Q: Here are the target, a DUF3000 domain-containing protein from Propionibacteriaceae, and a 65-residue minibinder.

Target: MTERVLVCVPVDTDQARQIARGHRIDDPLQAFTAGPLLYETFGLQPSDDEEAEYATLLLAGLWGLIHHGQRLVLTAMVDPQTLSPGEETPNGGVTLAGLGAGSVEAWFSDDDQAPIEAVCAAVGGLELDEAWELPEVAALHADHDLAWHSVTELPEE

Starting binder: SAVEELKEEIRRKLEEGMSVEEVAEEVPEEARISLFEKFGRGRIIVVGSVDGKKLIVSVDPEKRR

Predicted structure:
């Protein structure tokens, strides 16, 4: 395989711990990639790779906030054959058939200044597109950047 | 499209030296969006939605006047 695809994988704490310990997550995962439909959704040109990747990260983070109660996103370079159609396709959503620790390159998370509990309450039960429109989410994105971390910093405990 | 035209207008204003706050005040109220600089890339990014359509725009700070 000479080509790899960047995916953003919103995970929970247990999944992150498995990766930190060098284990593979064998179950299918919700993931996000900067595919053609994401470009269409955001009105992006082919040269807008950085915008596409950042939008992908924010959407993955928001999905994790809705479903896991936190923004914890792994970034990985994966074989495209491990990706299949899934939910959130206009938002770059795909199904990832498991995730090996060796594929993970970095992770993104909130610091303890972000009002995650309040935003979680606001987005609870919403679809991703609905949550994207909320003022609380806009404020979260504006005021609290996700912090980049190397994979070696991922807590094993 | 209208989204593409708005994105280009936002990009141009930022490149002309308007502050992020000034640009946000000129964007239609239903389109108010978060503006922030992403660490490690040095770009100013505008993200949000207008009329139910998502948008994201970035500006190279070296192009600002």
């Amino acid at each position: 395989m000479t080509e790899r695809v960047l995916v953003c994988v919103p995970v929970d704490t247990d999944q992150a711990r498995q990766i930190a310990r060098g284990h593979r997550i064998d179950d299918p995962l919700q993931a996000f990639t900067a595919g053609p439909l994401l470009y269409e959704t955001f009105g992006l040109q082919p040269s807008d790779d950085e915008e596409a990747e950042y939008a992908t990260l924010l959407l993955a983070g928001l999905w994790g906030l809705i479903h896991h109660g936190q923004r914890l996103v792994l970034t990985a370079m994966v074989d495209p054959q491990t990706l299949s159609p899934g939910e959130e396709t206009p938002n770059g959503g795909v199904t990832l058939a498991g995730l090996g620790a060796g594929s993970v390159e970095a992770w993104f998370s909130d610091d303890d200044q972000a009002p995650i509990e309040a935003v979680c309450a606001a987005v609870g039960g919403l679809e991703l597109d609905e949550a994207w429109e909320l003022p609380e989410v806009a404020a979260l994105h504006a005021d609290h950047d996700l912090a980049w971390h190397s994979v070696t910093e991922l807590p094993e405990e | 499209s209208a989204v593409e035209e708005l994105k280009e207008e936002i990009r141009r204003k930022l490149e002309e030296g308007m502050s992020v706050e000034e640009v946000a005040e000129e964007v239609p109220e239903e389109a108010r969006i978060s503006l922030f600089e992403k660490f490690g890339r040095g770009r100013i990014i505008v993200v949000g939605s207008v009329d139910g359509k998502k948008l994201i725009v970035s500006v190279d700070p070296e192009k600002r006047r």

How does the binder sit?

A: Every structure and binding effect here comes from computation, not experiment. The binder's strands lie against a largely helical surface, with V47 and I56 covering target residues including F42, Y54, L58 and W132. Binder loops add polar contacts, and K7 in its first helix reaches the target's backbone.

Q: Binder loop residue G52 grazes target E133. My colleague thinks G52->A weakens binding. Is that so?

A: Yes, predicted binding falls sharply, and no reliable pose emerges. The loop may need a backbone shape that only glycine adopts easily.

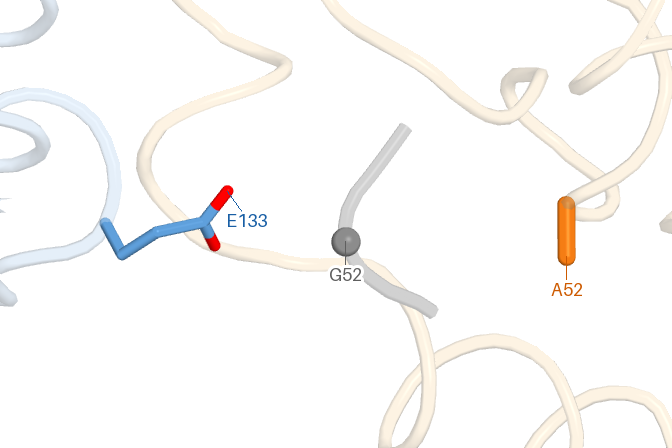
G52->A laid onto the earlier pose near target E133, with the old side chain gray, the new orange and target residues blue. Here and below, any dashes link polar atoms that lie close in one sampled model; the text counts only contacts that most of the models share.

Q: Binder S58, in the third strand, touches and hydrogen-bonds to target E51. Would skipping S58->M mean missing a better binder?

A: Yes, it is predicted to bind better and becomes the best design so far. Methionine lies against target E50, E51 and Y54, keeping a backbone hydrogen bond to E51. Its longer, nonpolar chain probably covers enough surface to outweigh small losses at binder K7 and I56.

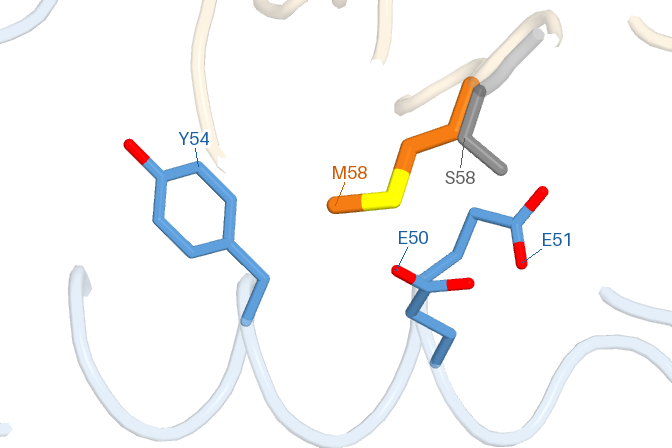
S58->M with target E50, E51 and Y54.

Q: True or false: M58->N, replacing that methionine against target E50, E51 and Y54, changes binding very little.

A: False; modelled binding deteriorates greatly, with no dependable pose. Short, polar asparagine likely cannot reproduce the packing, though that does not explain why serine was tolerated.

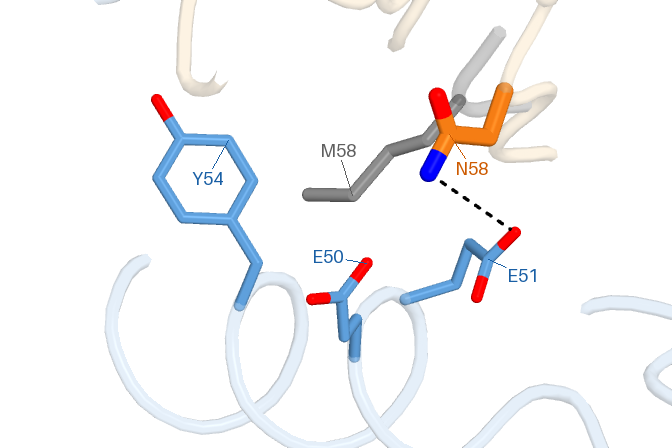
M58->N with target E50, E51 and Y54.

Q: Binder loop residue K54 rests on target T41, F42 and W132, hydrogen-bonds to N91 and forms a salt bridge with D129. True or false: K54->W strengthens binding.

A: False; predicted binding is far weaker and the pose uncertain. Tryptophan lacks the positive charge and is probably too broad here.

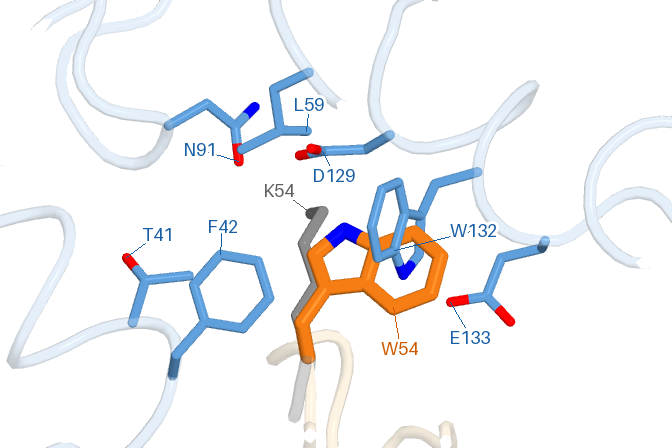
K54->W laid onto the earlier pose among target F42, N91, D129 and W132.

Q: Binder I56, in the third strand, nestles against target F42, E51, Y54 and A55. Does I56->H leave binding better or worse?

A: Much worse in the prediction, with no clear placement. A polar ring probably suits this largely hydrophobic patch poorly.

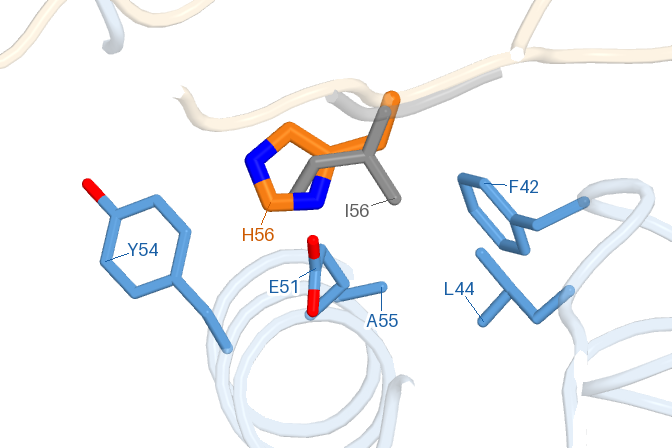
I56->H laid onto the earlier pose near target F42, E51, Y54 and A55.

Q: I can only afford variants that improve binding. Does I56->W, in that same patch, qualify?

A: No; computed binding plunges, again without a trustworthy pose. Tryptophan is hydrophobic, so size and shape seem to matter too.

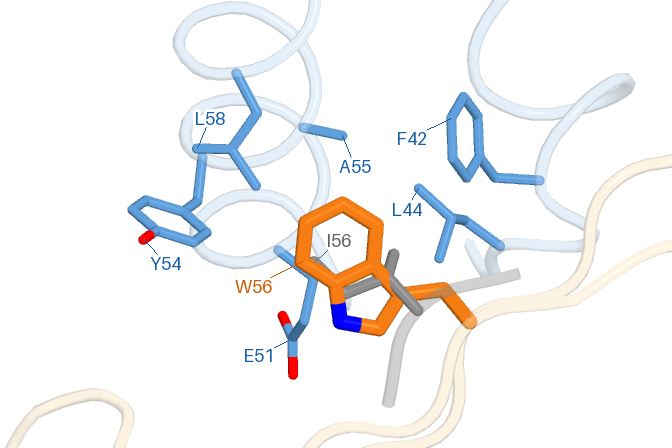
I56->W with target F42, Y54, A55 and L58.

Q: Binder loop residue G48 makes a backbone hydrogen bond to target W132. Is my colleague right that G48->F binds more poorly?

A: Yes, far more poorly by prediction, and its placement is unresolved. A bulky ring may distort the loop or push it off W132.

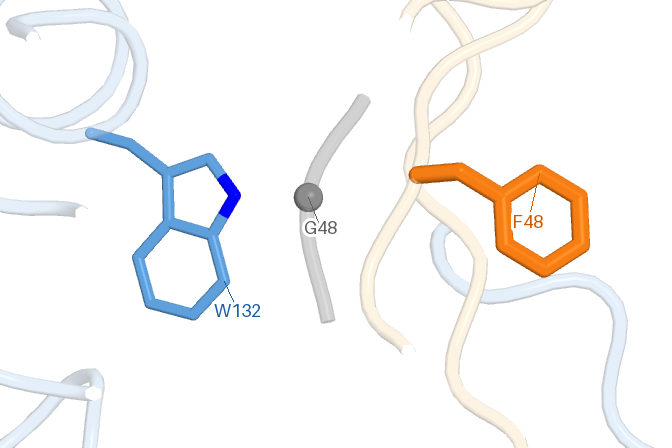
G48->F with target W132.

Q: Binder F36, in the first strand, currently leans on target A138. If I drop F36->I, do I miss an improvement?

A: Yes, predicted binding rises, and it joins S58->M in the best design so far. Isoleucine meets target Y54, H141 and D145, while binder K7 regains a hydrogen bond to target F42's backbone. A smaller, strand-favoring side chain may let the surfaces settle together.

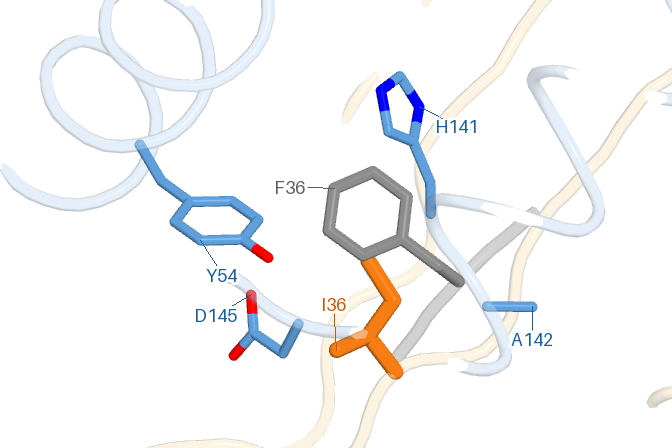
F36->I near target Y54, H141 and D145, with the old binder laid onto the new pose.

Q: True or false: G52->Y, at the binder glycine skimming target E133, makes little difference.

A: False; expected binding drops steeply, and no convincing pose appears. As with alanine, losing glycine's backbone freedom is a plausible cause.

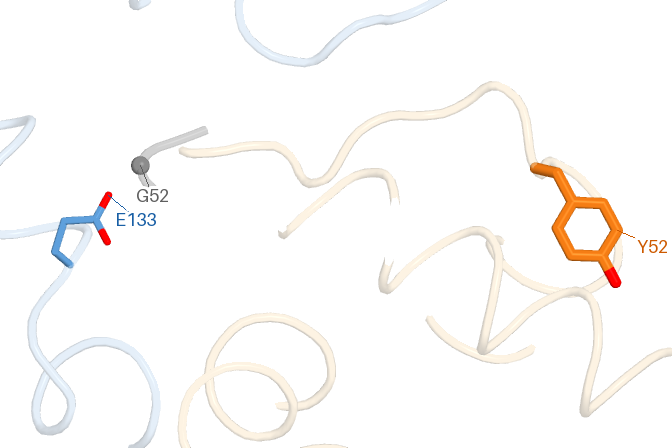
G52->Y laid onto the earlier pose near target E133.

Q: True or false: K54->I, at the binder lysine linking target F42, W132, N91 and D129, strengthens binding.

A: False; it is modelled as much weaker, with no settled pose. Isoleucine is nonpolar like lysine's stem but cannot replace the bonds its tip makes.

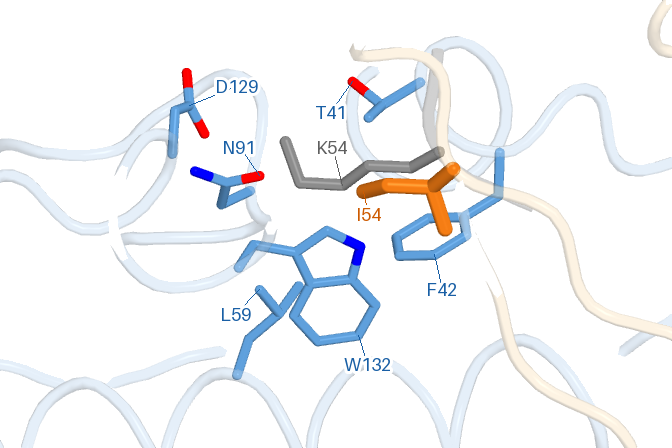
K54->I laid onto the earlier pose among target F42, N91, D129 and W132.

Q: Binder loop residue R32 only brushes target E133 and P135. Is R32->E better or worse?

A: Far better in the prediction, so it is carried forward. Glutamate packs against target P135 and A138. Meanwhile binder K38 and R43 lose packing on target Y54 and E50, and binder S49 loses its hydrogen bond to target E133. The shorter side chain may fit more snugly, but the contacts do not explain so large a gain.

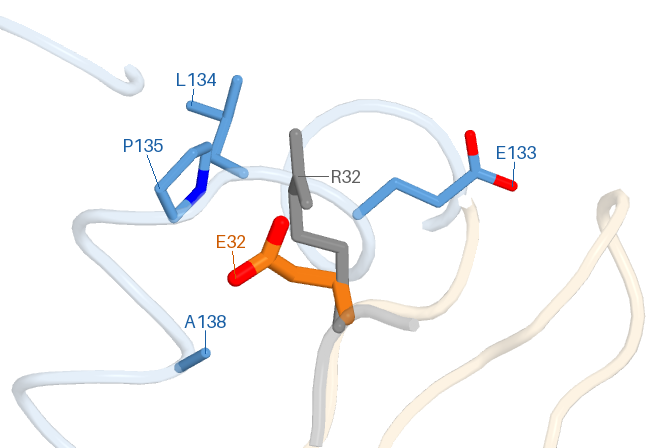
R32->E with target E133, P135 and A138.

Q: Does G52->E, at the binder glycine barely reaching target E133, earn a place in a budget reserved for improvements?

A: No, predicted binding declines heavily, although glutamate does pack on E133. Like charges may repel, but three very different replacements faring badly suggests a need for glycine itself.

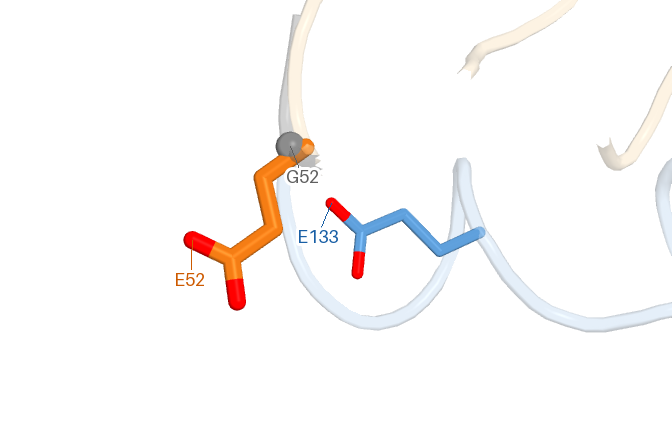
G52->E with target E133.

Q: Binder K38, in the first strand, now forms a salt bridge with target D145. My colleague expects K38->Q to bind worse. Do you agree?

A: No, predicted binding is comparable, and lysine stays. Glutamine hydrogen-bonds to D145, so a neutral polar partner appears sufficient.

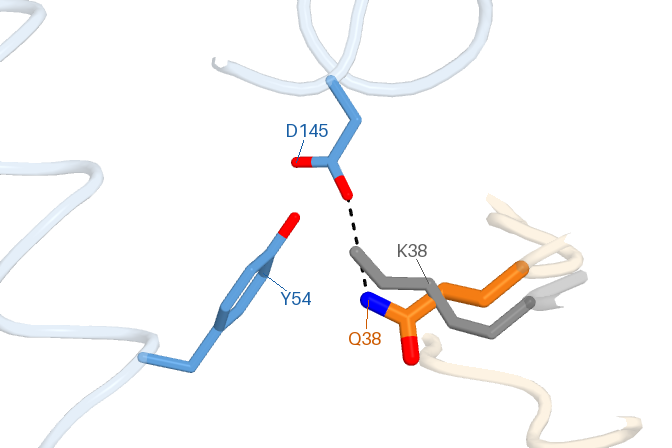
K38->Q with target Y54 and D145.

Q: Binder K54 still touches target T41, F42, W132, N91 and D129. Would I miss anything by omitting K54->W on the present design?

A: No, computed binding again collapses, leaving no credible pose. The intervening replacements apparently do not relieve the need for lysine.

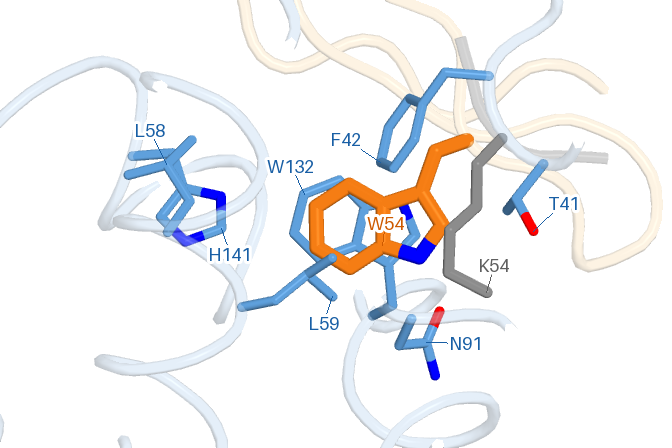
K54->W laid onto the earlier pose near target T41, F42, N91 and W132.

Q: Binder loop residue L55 makes only glancing contact with target F42. True or false: L55->S hardly changes binding.

A: False; predicted binding is much poorer. Serine just skims target F42 and W132. Binder S49 regains its bond to target E133, but binder K7, E32 and S34 lose contacts with target G43, P135 and H141, respectively. Leucine may support the binder's own fold.

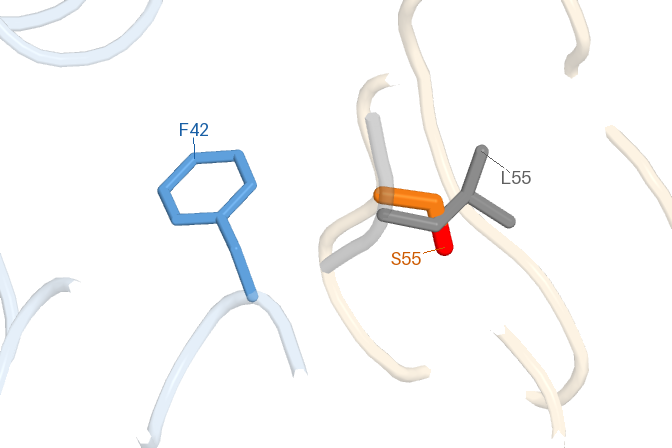
L55->S with target F42.

Q: Binder K7, in the first helix, hydrogen-bonds to the backbone of target F42 and G43. True or false: K7->P strengthens binding.

A: True, predicted binding improves, and the replacement is kept. Proline makes no lasting target contact, but binder R11 takes over those bonds and packs on G43. Binder E32 loses target P135, and binder S34 loses target A138 and H141. Proline may reshape the helix in R11's favor.

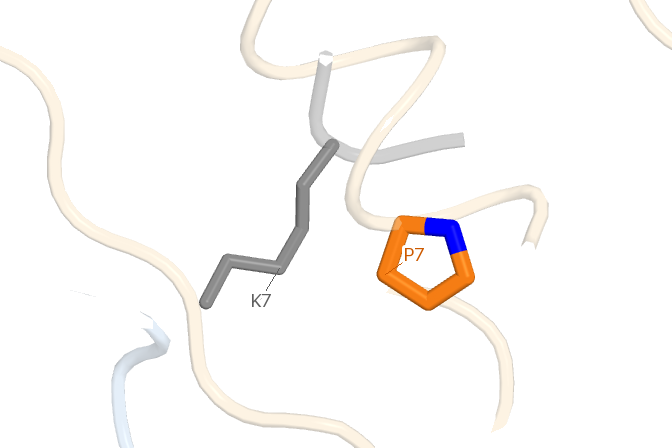
K7->P with the old binder laid onto the new pose and no target residue near enough to draw.

Q: Binder E8, in the same helix, scarcely touches target G43. Does E8->R help or hurt?

A: Neither; modelled binding is about equal, so glutamate remains. Arginine finds no stable partner on the target, which probably makes its charge unimportant.

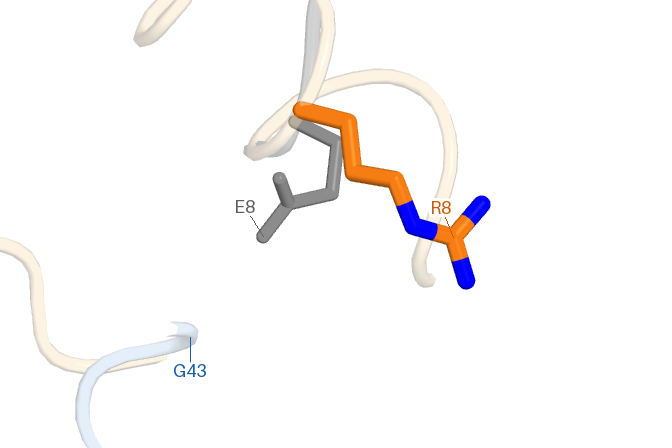
E8->R with target G43.

Q: Consider K54->D, at the binder lysine paired with target D129 and resting on F42 and W132. Does it qualify as an improvement worth funding?

A: It does not; predicted binding falls drastically, with no reliable pose. Aspartate is short and would likely repel D129. Like tryptophan and isoleucine, it lacks a long reach ending in positive charge.

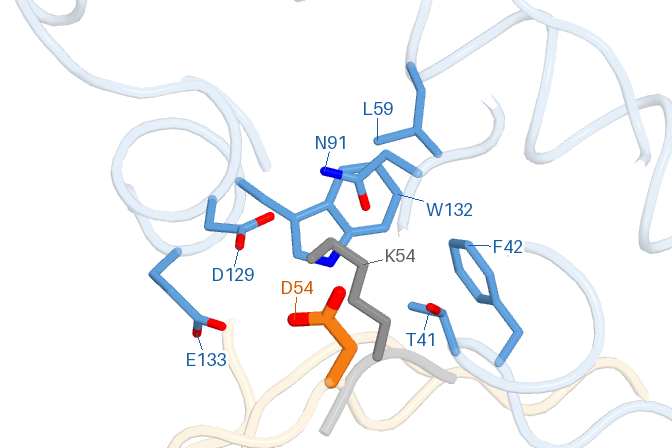
K54->D laid onto the earlier pose among target F42, N91, D129 and W132.

Q: Which design is best overall?

A: The one carrying K7->P/R32->E/F36->I/S58->M, which has a confidently modelled interface and is predicted to bind far better than the start.

Final binder: SAVEELPEEIRRKLEEGMSVEEVAEEVPEEAEISLIEKFGRGRIIVVGSVDGKKLIVMVDPEKRR

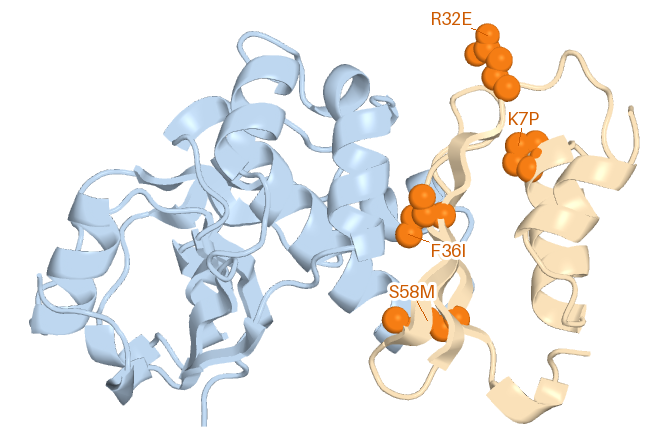
The final complex, with the target pale blue, the binder pale orange and side chains differing from the start as orange spheres.

Q: What does this target want from a binder?

A: The predictions favor well-fitted nonpolar side chains on the binder's strands: I56 against target F42, L44, Y54 and A55, M58 against target E50, E51 and Y54, and I36, which finishes against target A138 and A142. Binder I45 and V47 cover target Y54 and W132, though neither was varied.

They also favor binder K54, whose stem lies on the target's aromatic rings while its tip binds N91 and D129. Binder position 38 accepts lysine or glutamine facing target D145. Glutamate is preferred to arginine at binder position 32, and P7 seems to help indirectly, with R11 bonding to the backbone of target F42 and G43.

In the binder, the predictions argue against rings at 56, asparagine at 58, and replacing K54, G48, G52 or L55, even though the last two hardly touch the target.